# Reading an antibody interface on a BON domain-containing protein

The target is a BON domain-containing protein from *Salinibacterium hongtaonis*, and the binder is an antibody Fv, a heavy and a light variable domain. The chemical problem is a mixed surface: small and greasy side chains lie beside acidic ones, and a strand offers backbone groups that want hydrogen-bonding partners. A binder must bury the greasy part without leaving charges or backbone groups unsatisfied. Structures and binding changes alike are computed here, and no experiment has confirmed them.

Target sequence: MIDRGVERDSIVTSPLFEIVIKGTLSDPVAALLEGFRVTEVASGWTHLVGPIPDQARLQGILSVFSYLNIELVSVNPVTHP

Starting heavy and light chains: VH: QVQLVQSGAEVKKPGSSVKVSCKASGGSIFASRISWVRQAPGQGLEWMGWILPLLGTTNYAQKFQGRVIITADESSNTAYMELNSLKSEDTAVYYCAKGRGYNSSEKVITKGNAFGIWGQGTMVTVSS VL: DIVLTQTPLSLPVSLGDQASISCRSSQSVLDNFGINLLHWYLQKPGQSPKLLIYKASNRYSGVPDRFSGSGSGTDFTLKISRVEAEDLGVYFCSQDDEDARTTFGAGTKLELK

The two are predicted to dock like this:
């Protein structure tokens, strides 16, 4: 069990999500996903992890992906307790 | 390679406004953070604000809040900086600048990414 | 706001000298990922600034390897191993915060003795 009371009480962090897209990371997608970490680039897919604080942000990301014709493979919450 | 070409020099009276344009070629500004930086004669560099057209967002330095308006037009691939209520201390060269872009060898996509591309500068002189 | 203090303000050199320019930040420039958002520019007379070093130590495209950057947190150094005539001008450090708001140092003029 991790004690959050002492180490992180003063910082509120957004929930982390993994986004996987087909292809390599383009400049428009990088601008959209500022604050994300690239965790893997393999087999023509790019895996990214970063904060998505609410539904509106997620919907905004998905809308821009559609506009840019980015093929989304998956979006999943990061389950690291 | 992206190039930024700015509008020509301007001479303005105190109390008036100026609008400087920054047209990009060789790539779209839509997904680029475009900043405006000025330099008074013999002085250092002073950041004024940025626009990120993709997200429809702006951020202005506190000193210019309420006087500066930064806009972009995707169809003409041009960013604009308008400075209102001009004073003589606004005499400066005004630059637009673009972030250096994402490098695939980097593991983290940072917001602060340095200015890799600069316009040639626009001299704005404010005098009575 | 973060203040960047550059020293020296003027650095006279002979061609071929090693040069060292300091930038000290009033607060850490590390972002939430441990990245130093501290950058270096050169402005030659009559020209726009040009990026030399980004994120403390990475040379920008086309920048000769005689330029190197080092430091972390609050204390940063730009070194030129052998000064050439094309290196003369004013050097600025800058930092970006988490909202991409930028602050510049006052500049260091590298000039011939």

Residues are numbered sequentially along each chain, not by an antibody scheme. On the target, L25, A30, L33 and F36 form a greasy cluster, D27 and E34 supply negative charge, and G35, F36 and V38 offer backbone groups. In the starting model, the heavy chain's third loop (CDR-H3) covers most of this. Heavy I109 sits in the greasy cluster, heavy R33 in CDR-H1 forms a salt bridge with target E34, and light F33 in CDR-L1 lies against target G35. Each round substitutes one residue in the baseline, the best design so far.

## Round 1: heavy R33N

Predicted outcome of R33N: it destabilizes the complex with the target. Heavy R33, in CDR-H1, pairs its positive charge with the negative charge of target E34. Asparagine is shorter and neutral, so it cannot form that salt bridge, and the model does not place it with confidence. The lost charge pairing is the likely reason. The baseline keeps R33.

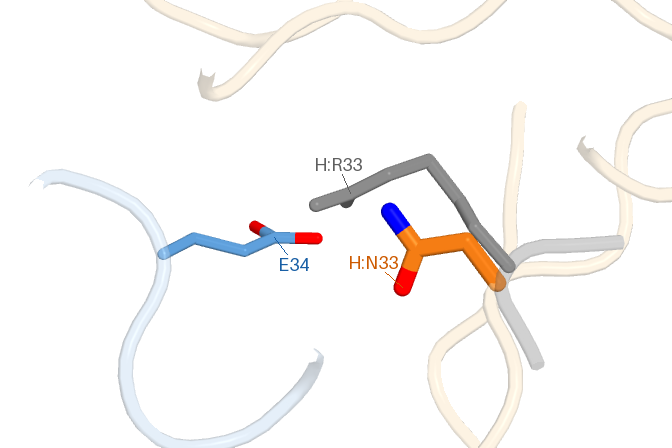
Heavy R33N laid onto the earlier design's pose, with the old side chain in gray, the new one in orange and target E34 in blue. Dashes in these pictures mark polar contacts in a single prediction; a bond that most other predictions lack is treated as absent in the text.

## Round 2: heavy I109N

Predicted effect on affinity, I109N: detrimental. Heavy I109, in CDR-H3, is buried against target L25, A30, L33 and E34, while its backbone hydrogen-bonds with the backbone of G35 and F36. The position of N109 is uncertain in the model, so the fate of those contacts is unclear. A plausible reason is that a polar amide suits this greasy pocket poorly. I109 stays.

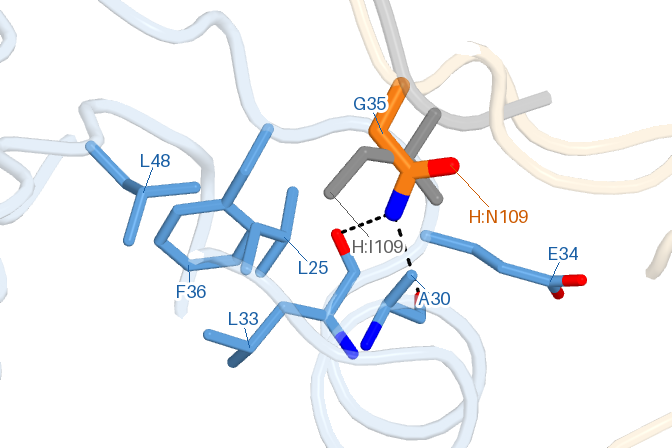
Heavy I109N, with target residues L25, A30, L33, E34, G35, F36 and L48 drawn.

## Round 3: light F33L

Engagement of the target by the F33L variant is predicted to wane, and by a large margin. Light F33, in CDR-L1, is the light chain's one clear contact in the starting model, resting against target G35. Leucine is still greasy but has no aromatic ring, and its placement is unsettled. The loss of the flat ring probably matters here. F33 remains in the baseline.

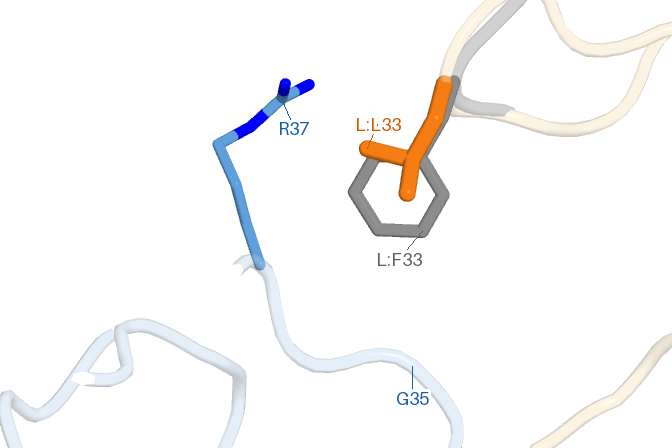
Light F33L laid onto the earlier design's pose, with target G35 and R37 drawn.

## Round 4: light F33T

Regarding the target, the F33T variant is predicted to be a much worse binder than the baseline. The position is the same as in the previous round, and the contact at stake is again the one with target G35. Threonine is smaller and partly polar, and the model cannot fix where it goes. Leucine and threonine differ in greasiness, but neither has a ring, which fits the inference that aromaticity counts at this position. F33 is retained.

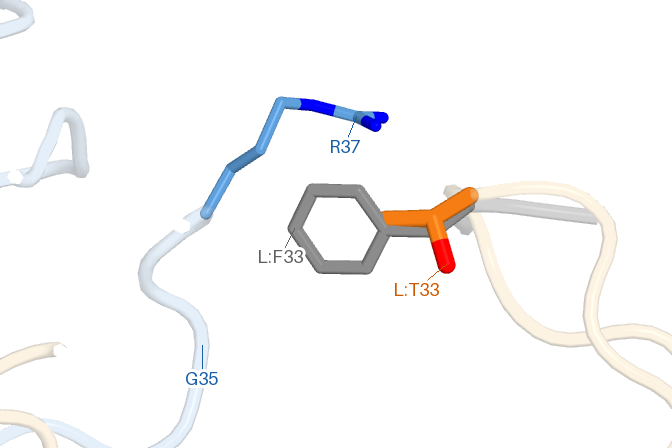
Light F33T laid onto the earlier design's pose, with target G35 and R37 drawn.

## Round 5: heavy V108L

When V108L is introduced into the baseline, binding to the target is predicted to weaken. Heavy V108, in CDR-H3, lies against target R37. Leucine is equally greasy but slightly larger, and its pose is not resolved. The extra bulk may fit badly, though the contacts alone do not establish this. V108 stays.

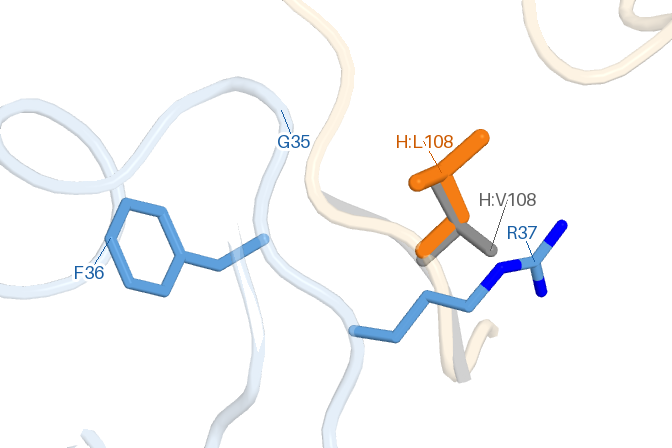
Heavy V108L, with target G35, F36 and R37 drawn.

## Round 6: heavy K107Y

With K107Y in place, the binder is predicted to match the baseline. Heavy K107, in CDR-H3, meets the target through its backbone, which hydrogen-bonds with the backbone of V38. Y107 keeps that bond, so the exchange of side chains probably costs little. Heavy K98 also gains a salt bridge with target D27, yet no overall benefit is predicted. With no advantage to carry forward, K107 stays.

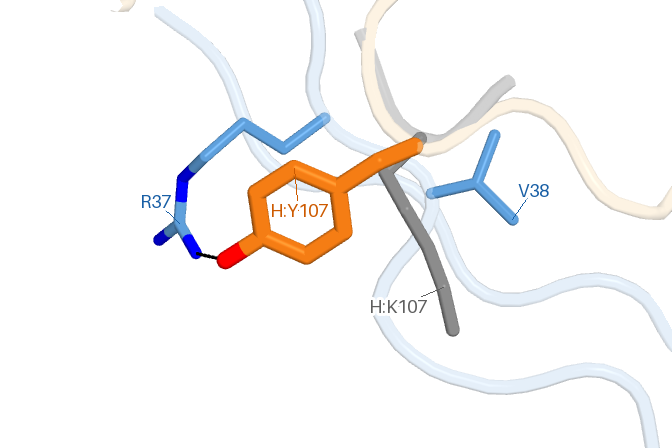
Heavy K107Y, with target R37 and V38 drawn.

## Round 7: heavy K111N

Predicted outcome of K111N: it destabilizes the complex with the target. Heavy K111, toward the end of CDR-H3, lies against target E34, the same acidic residue that heavy R33 engages. Asparagine is neutral and shorter, and the model gives it no dependable position. Losing a positive charge beside an acidic residue is a reasonable explanation. K111 stays.

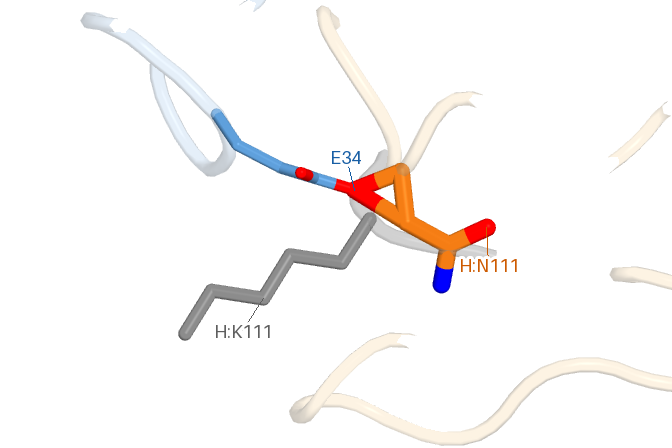
Heavy K111N, with target E34 drawn.

## Round 8: heavy L52I

Predicted effect on affinity, L52I: detrimental. Heavy L52, in CDR-H2, only grazes target A31. Isoleucine has the same number of carbons in a different, branched shape, and its placement is uncertain. So slight a starting contact does not explain the predicted loss. L52 remains for now.

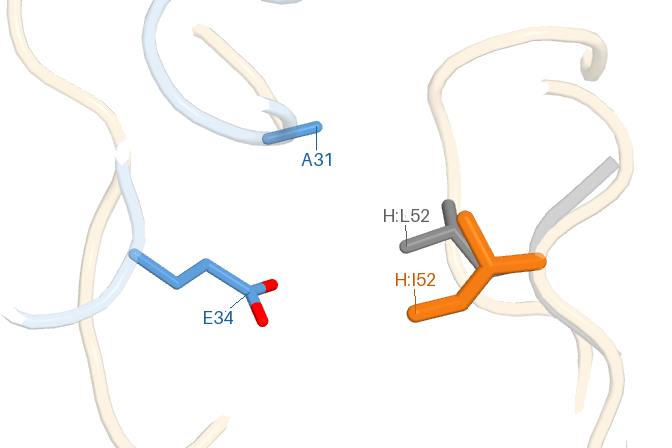
Heavy L52I laid onto the earlier design's pose, with target A31 and E34 drawn.

## Round 9: heavy L52Y

Engagement of the target by the L52Y variant is predicted to intensify. Where heavy L52 only grazes A31, the side chain of Y52 hydrogen-bonds to the backbone of target L32. Nearby, heavy L54 now packs against target V64, while heavy V108 loses its contact with R37. Tyrosine probably helps by joining a large aromatic surface to a polar hydroxyl. L52Y enters the baseline.

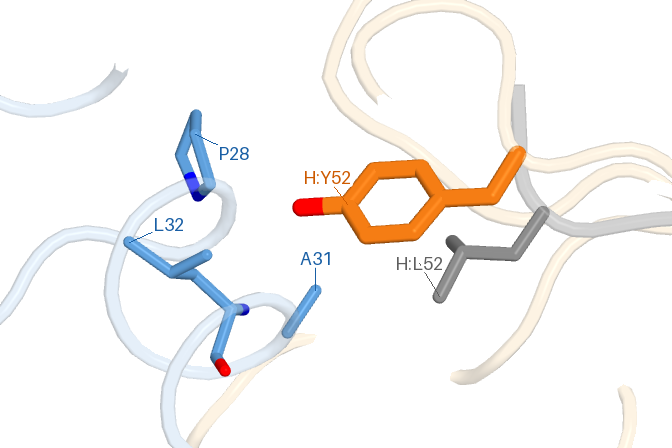
Heavy L52Y, with target P28, A31 and L32 drawn.

## Round 10: heavy I109L

Regarding the target, the I109L variant is predicted to be a better binder than the baseline, which now carries Y52. L109 keeps the contacts of I109 with target L25, A30 and L33, and the backbone hydrogen bonds with G35 and F36. It exchanges packing against E34 for packing against the aromatic F36, and heavy Y102 gains a contact with D27. Leucine's shape may suit the greasy pocket better. The baseline now holds L52Y and I109L.

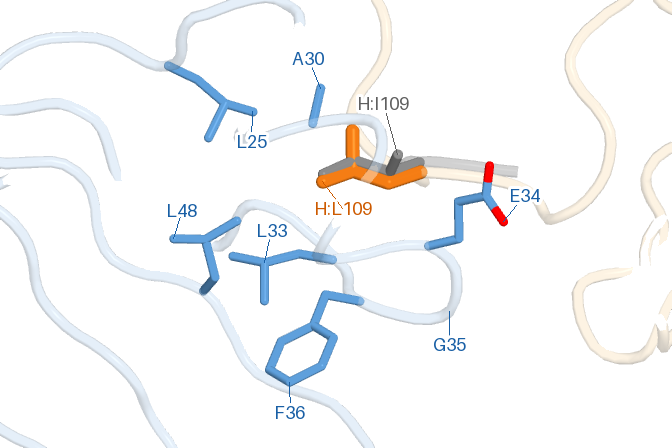
Heavy I109L, with target L25, A30, L33, E34, G35, F36 and L48 drawn.

## Round 11: heavy Y52V

When Y52V is introduced into the baseline, binding to the target is predicted to weaken greatly. In this baseline, heavy Y52 packs against target L32. V52 is much smaller, lacks both ring and hydroxyl, and keeps no lasting contact with the target. Heavy V108 regains its contact with R37, but that does not offset the predicted loss. The missing bulk is the simplest explanation. Y52 stays.

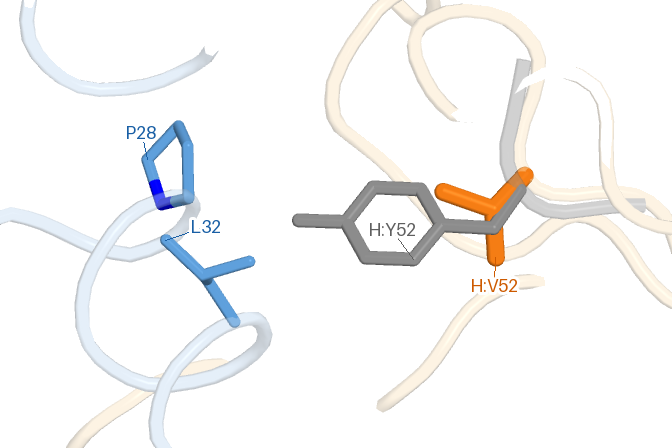
Heavy Y52V, with target P28 and L32 drawn.

## Round 12: heavy K111I

With K111I in place, the binder is predicted to underperform the baseline. Both K111 and I111 lie against target E34, and the variant even gains contacts: heavy V108 with R37, and a hydrogen bond from the backbone of heavy G112 to E34. More contacts do not mean a better prediction here. As with K111N, the positive charge is gone, and a greasy side chain cannot balance an acidic one. K111 stays.

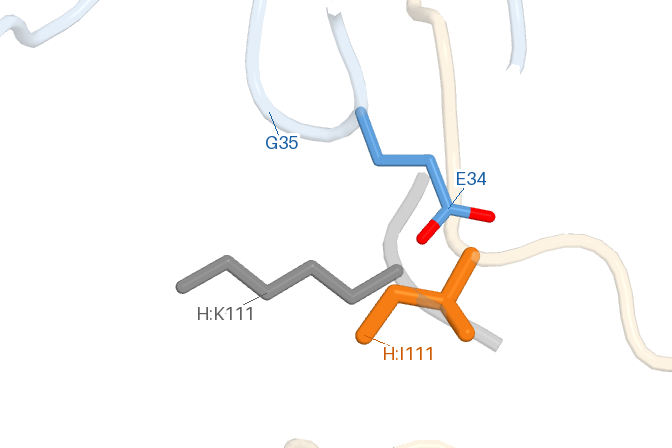
Heavy K111I, with target E34 and G35 drawn.

## Round 13: heavy G101H

Predicted outcome of G101H: it stabilizes the complex with the target. Heavy G101, in CDR-H3, has no side chain to offer and only brushes target D27. H101 both hydrogen-bonds to D27 and packs against it. A polar ring that can also carry positive charge is a sensible partner for an acidic residue. G101H joins L52Y and I109L in the baseline.

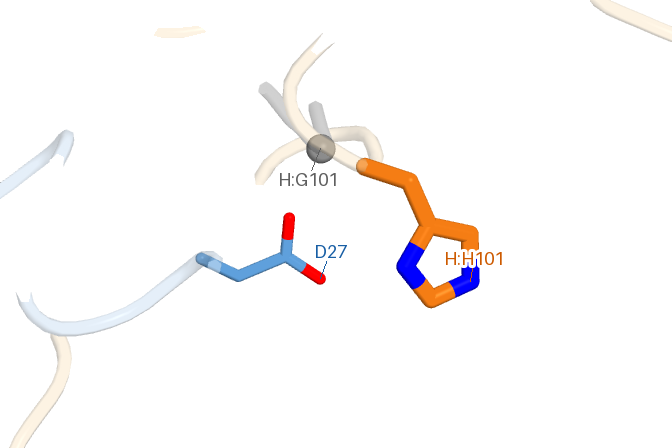
Heavy G101H, with target D27 drawn.

## Round 14: light A100P

Predicted effect on affinity, A100P: none expected. Light A100, in CDR-L3, has no lasting contact with the target, and neither does P100. Heavy Y52 and L55 do gain packing against target V64, but this brings no predicted advantage. A position away from the target has little direct influence, which fits the result. A100 stays.

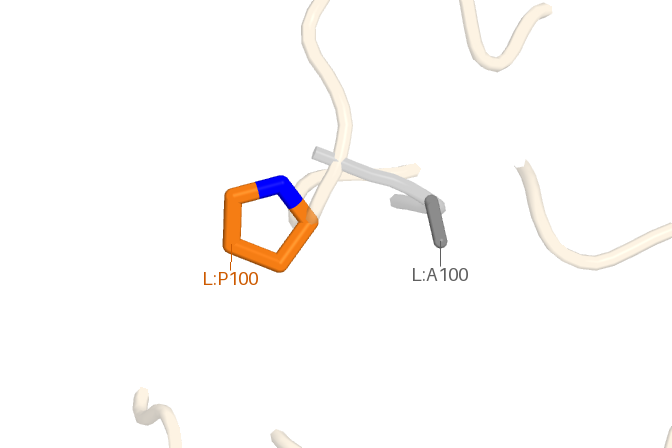
Light A100P, with no target residue close enough to be drawn.

## Round 15: heavy R100S

Engagement of the target by the R100S variant is predicted to wane sharply. Heavy R100, in CDR-H3, comes only marginally close to target D27, and S100 has no reliable position in the model. The substitution removes a positive charge near an acidic residue, which may contribute, but so slight a contact does not account for so large a loss. R100 stays.

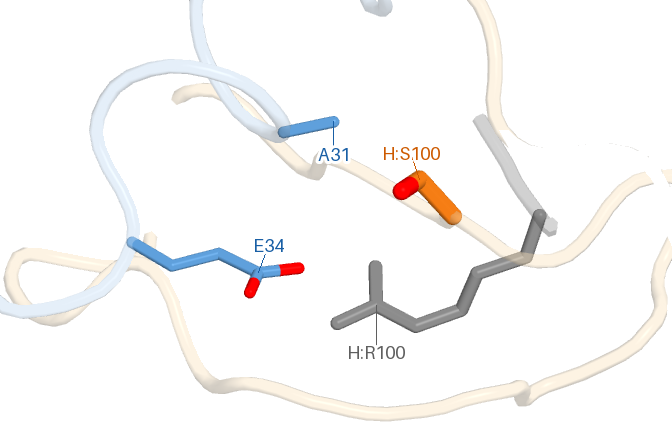
Heavy R100S laid onto the earlier design's pose, with target A31 and E34 drawn.

## The best design and what this target wants

The best design carries heavy L52Y, I109L and G101H, and is predicted to bind far better than the start. Confidence in its modelled interface is moderate.

Final heavy and light chains: VH: QVQLVQSGAEVKKPGSSVKVSCKASGGSIFASRISWVRQAPGQGLEWMGWIYPLLGTTNYAQKFQGRVIITADESSNTAYMELNSLKSEDTAVYYCAKGRHYNSSEKVLTKGNAFGIWGQGTMVTVSS VL: DIVLTQTPLSLPVSLGDQASISCRSSQSVLDNFGINLLHWYLQKPGQSPKLLIYKASNRYSGVPDRFSGSGSGTDFTLKISRVEAEDLGVYFCSQDDEDARTTFGAGTKLELK

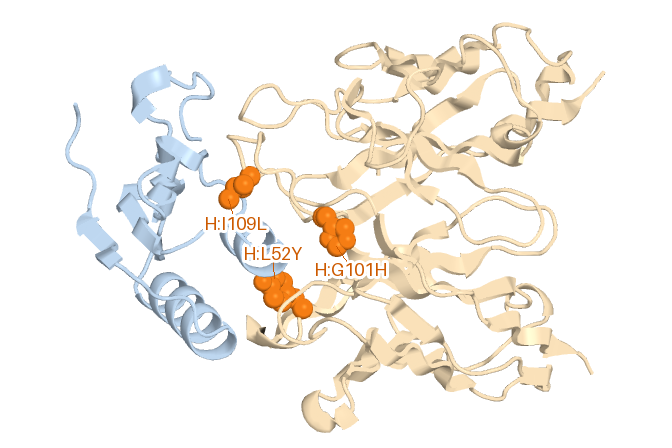
The whole final complex, with the target in pale blue, the binder in pale orange and the side chains that differ from the start as orange spheres.

The predictions favor matching each part of the surface with its own chemistry. Heavy 109 carries the greasy center and calls for an aliphatic side chain: leucine is preferred to isoleucine, and polar asparagine is best avoided. Its backbone bonds with target G35 and F36 persist alongside that packing.

Around the center, the acidic residues favor partners that are positive or can become so. Heavy R33 and K111 both serve target E34. Neutral asparagine is unfavorable at either position, and isoleucine at 111 is too, even though it still touches E34. Heavy H101 answers D27. Heavy R100 also appears worth keeping, though its contacts do not show why.

Heavy 52 favors tyrosine over leucine, isoleucine or valine. Its contacts shift between models, and the final one shows no clear contact for Y52, so the comparison of side chains is firmer evidence than any single bond. Light F33 is best left aromatic, since both leucine and threonine are predicted to cost a great deal.

Some positions ask for less. Heavy 107 works through its backbone and tolerates tyrosine in place of lysine, and light 100 accepts proline. Heavy V108 is better not enlarged to leucine, although its contact with R37 comes and goes without tracking the predicted outcome. That is a useful caution: on this target, the character of a contact is a better guide than the number of contacts.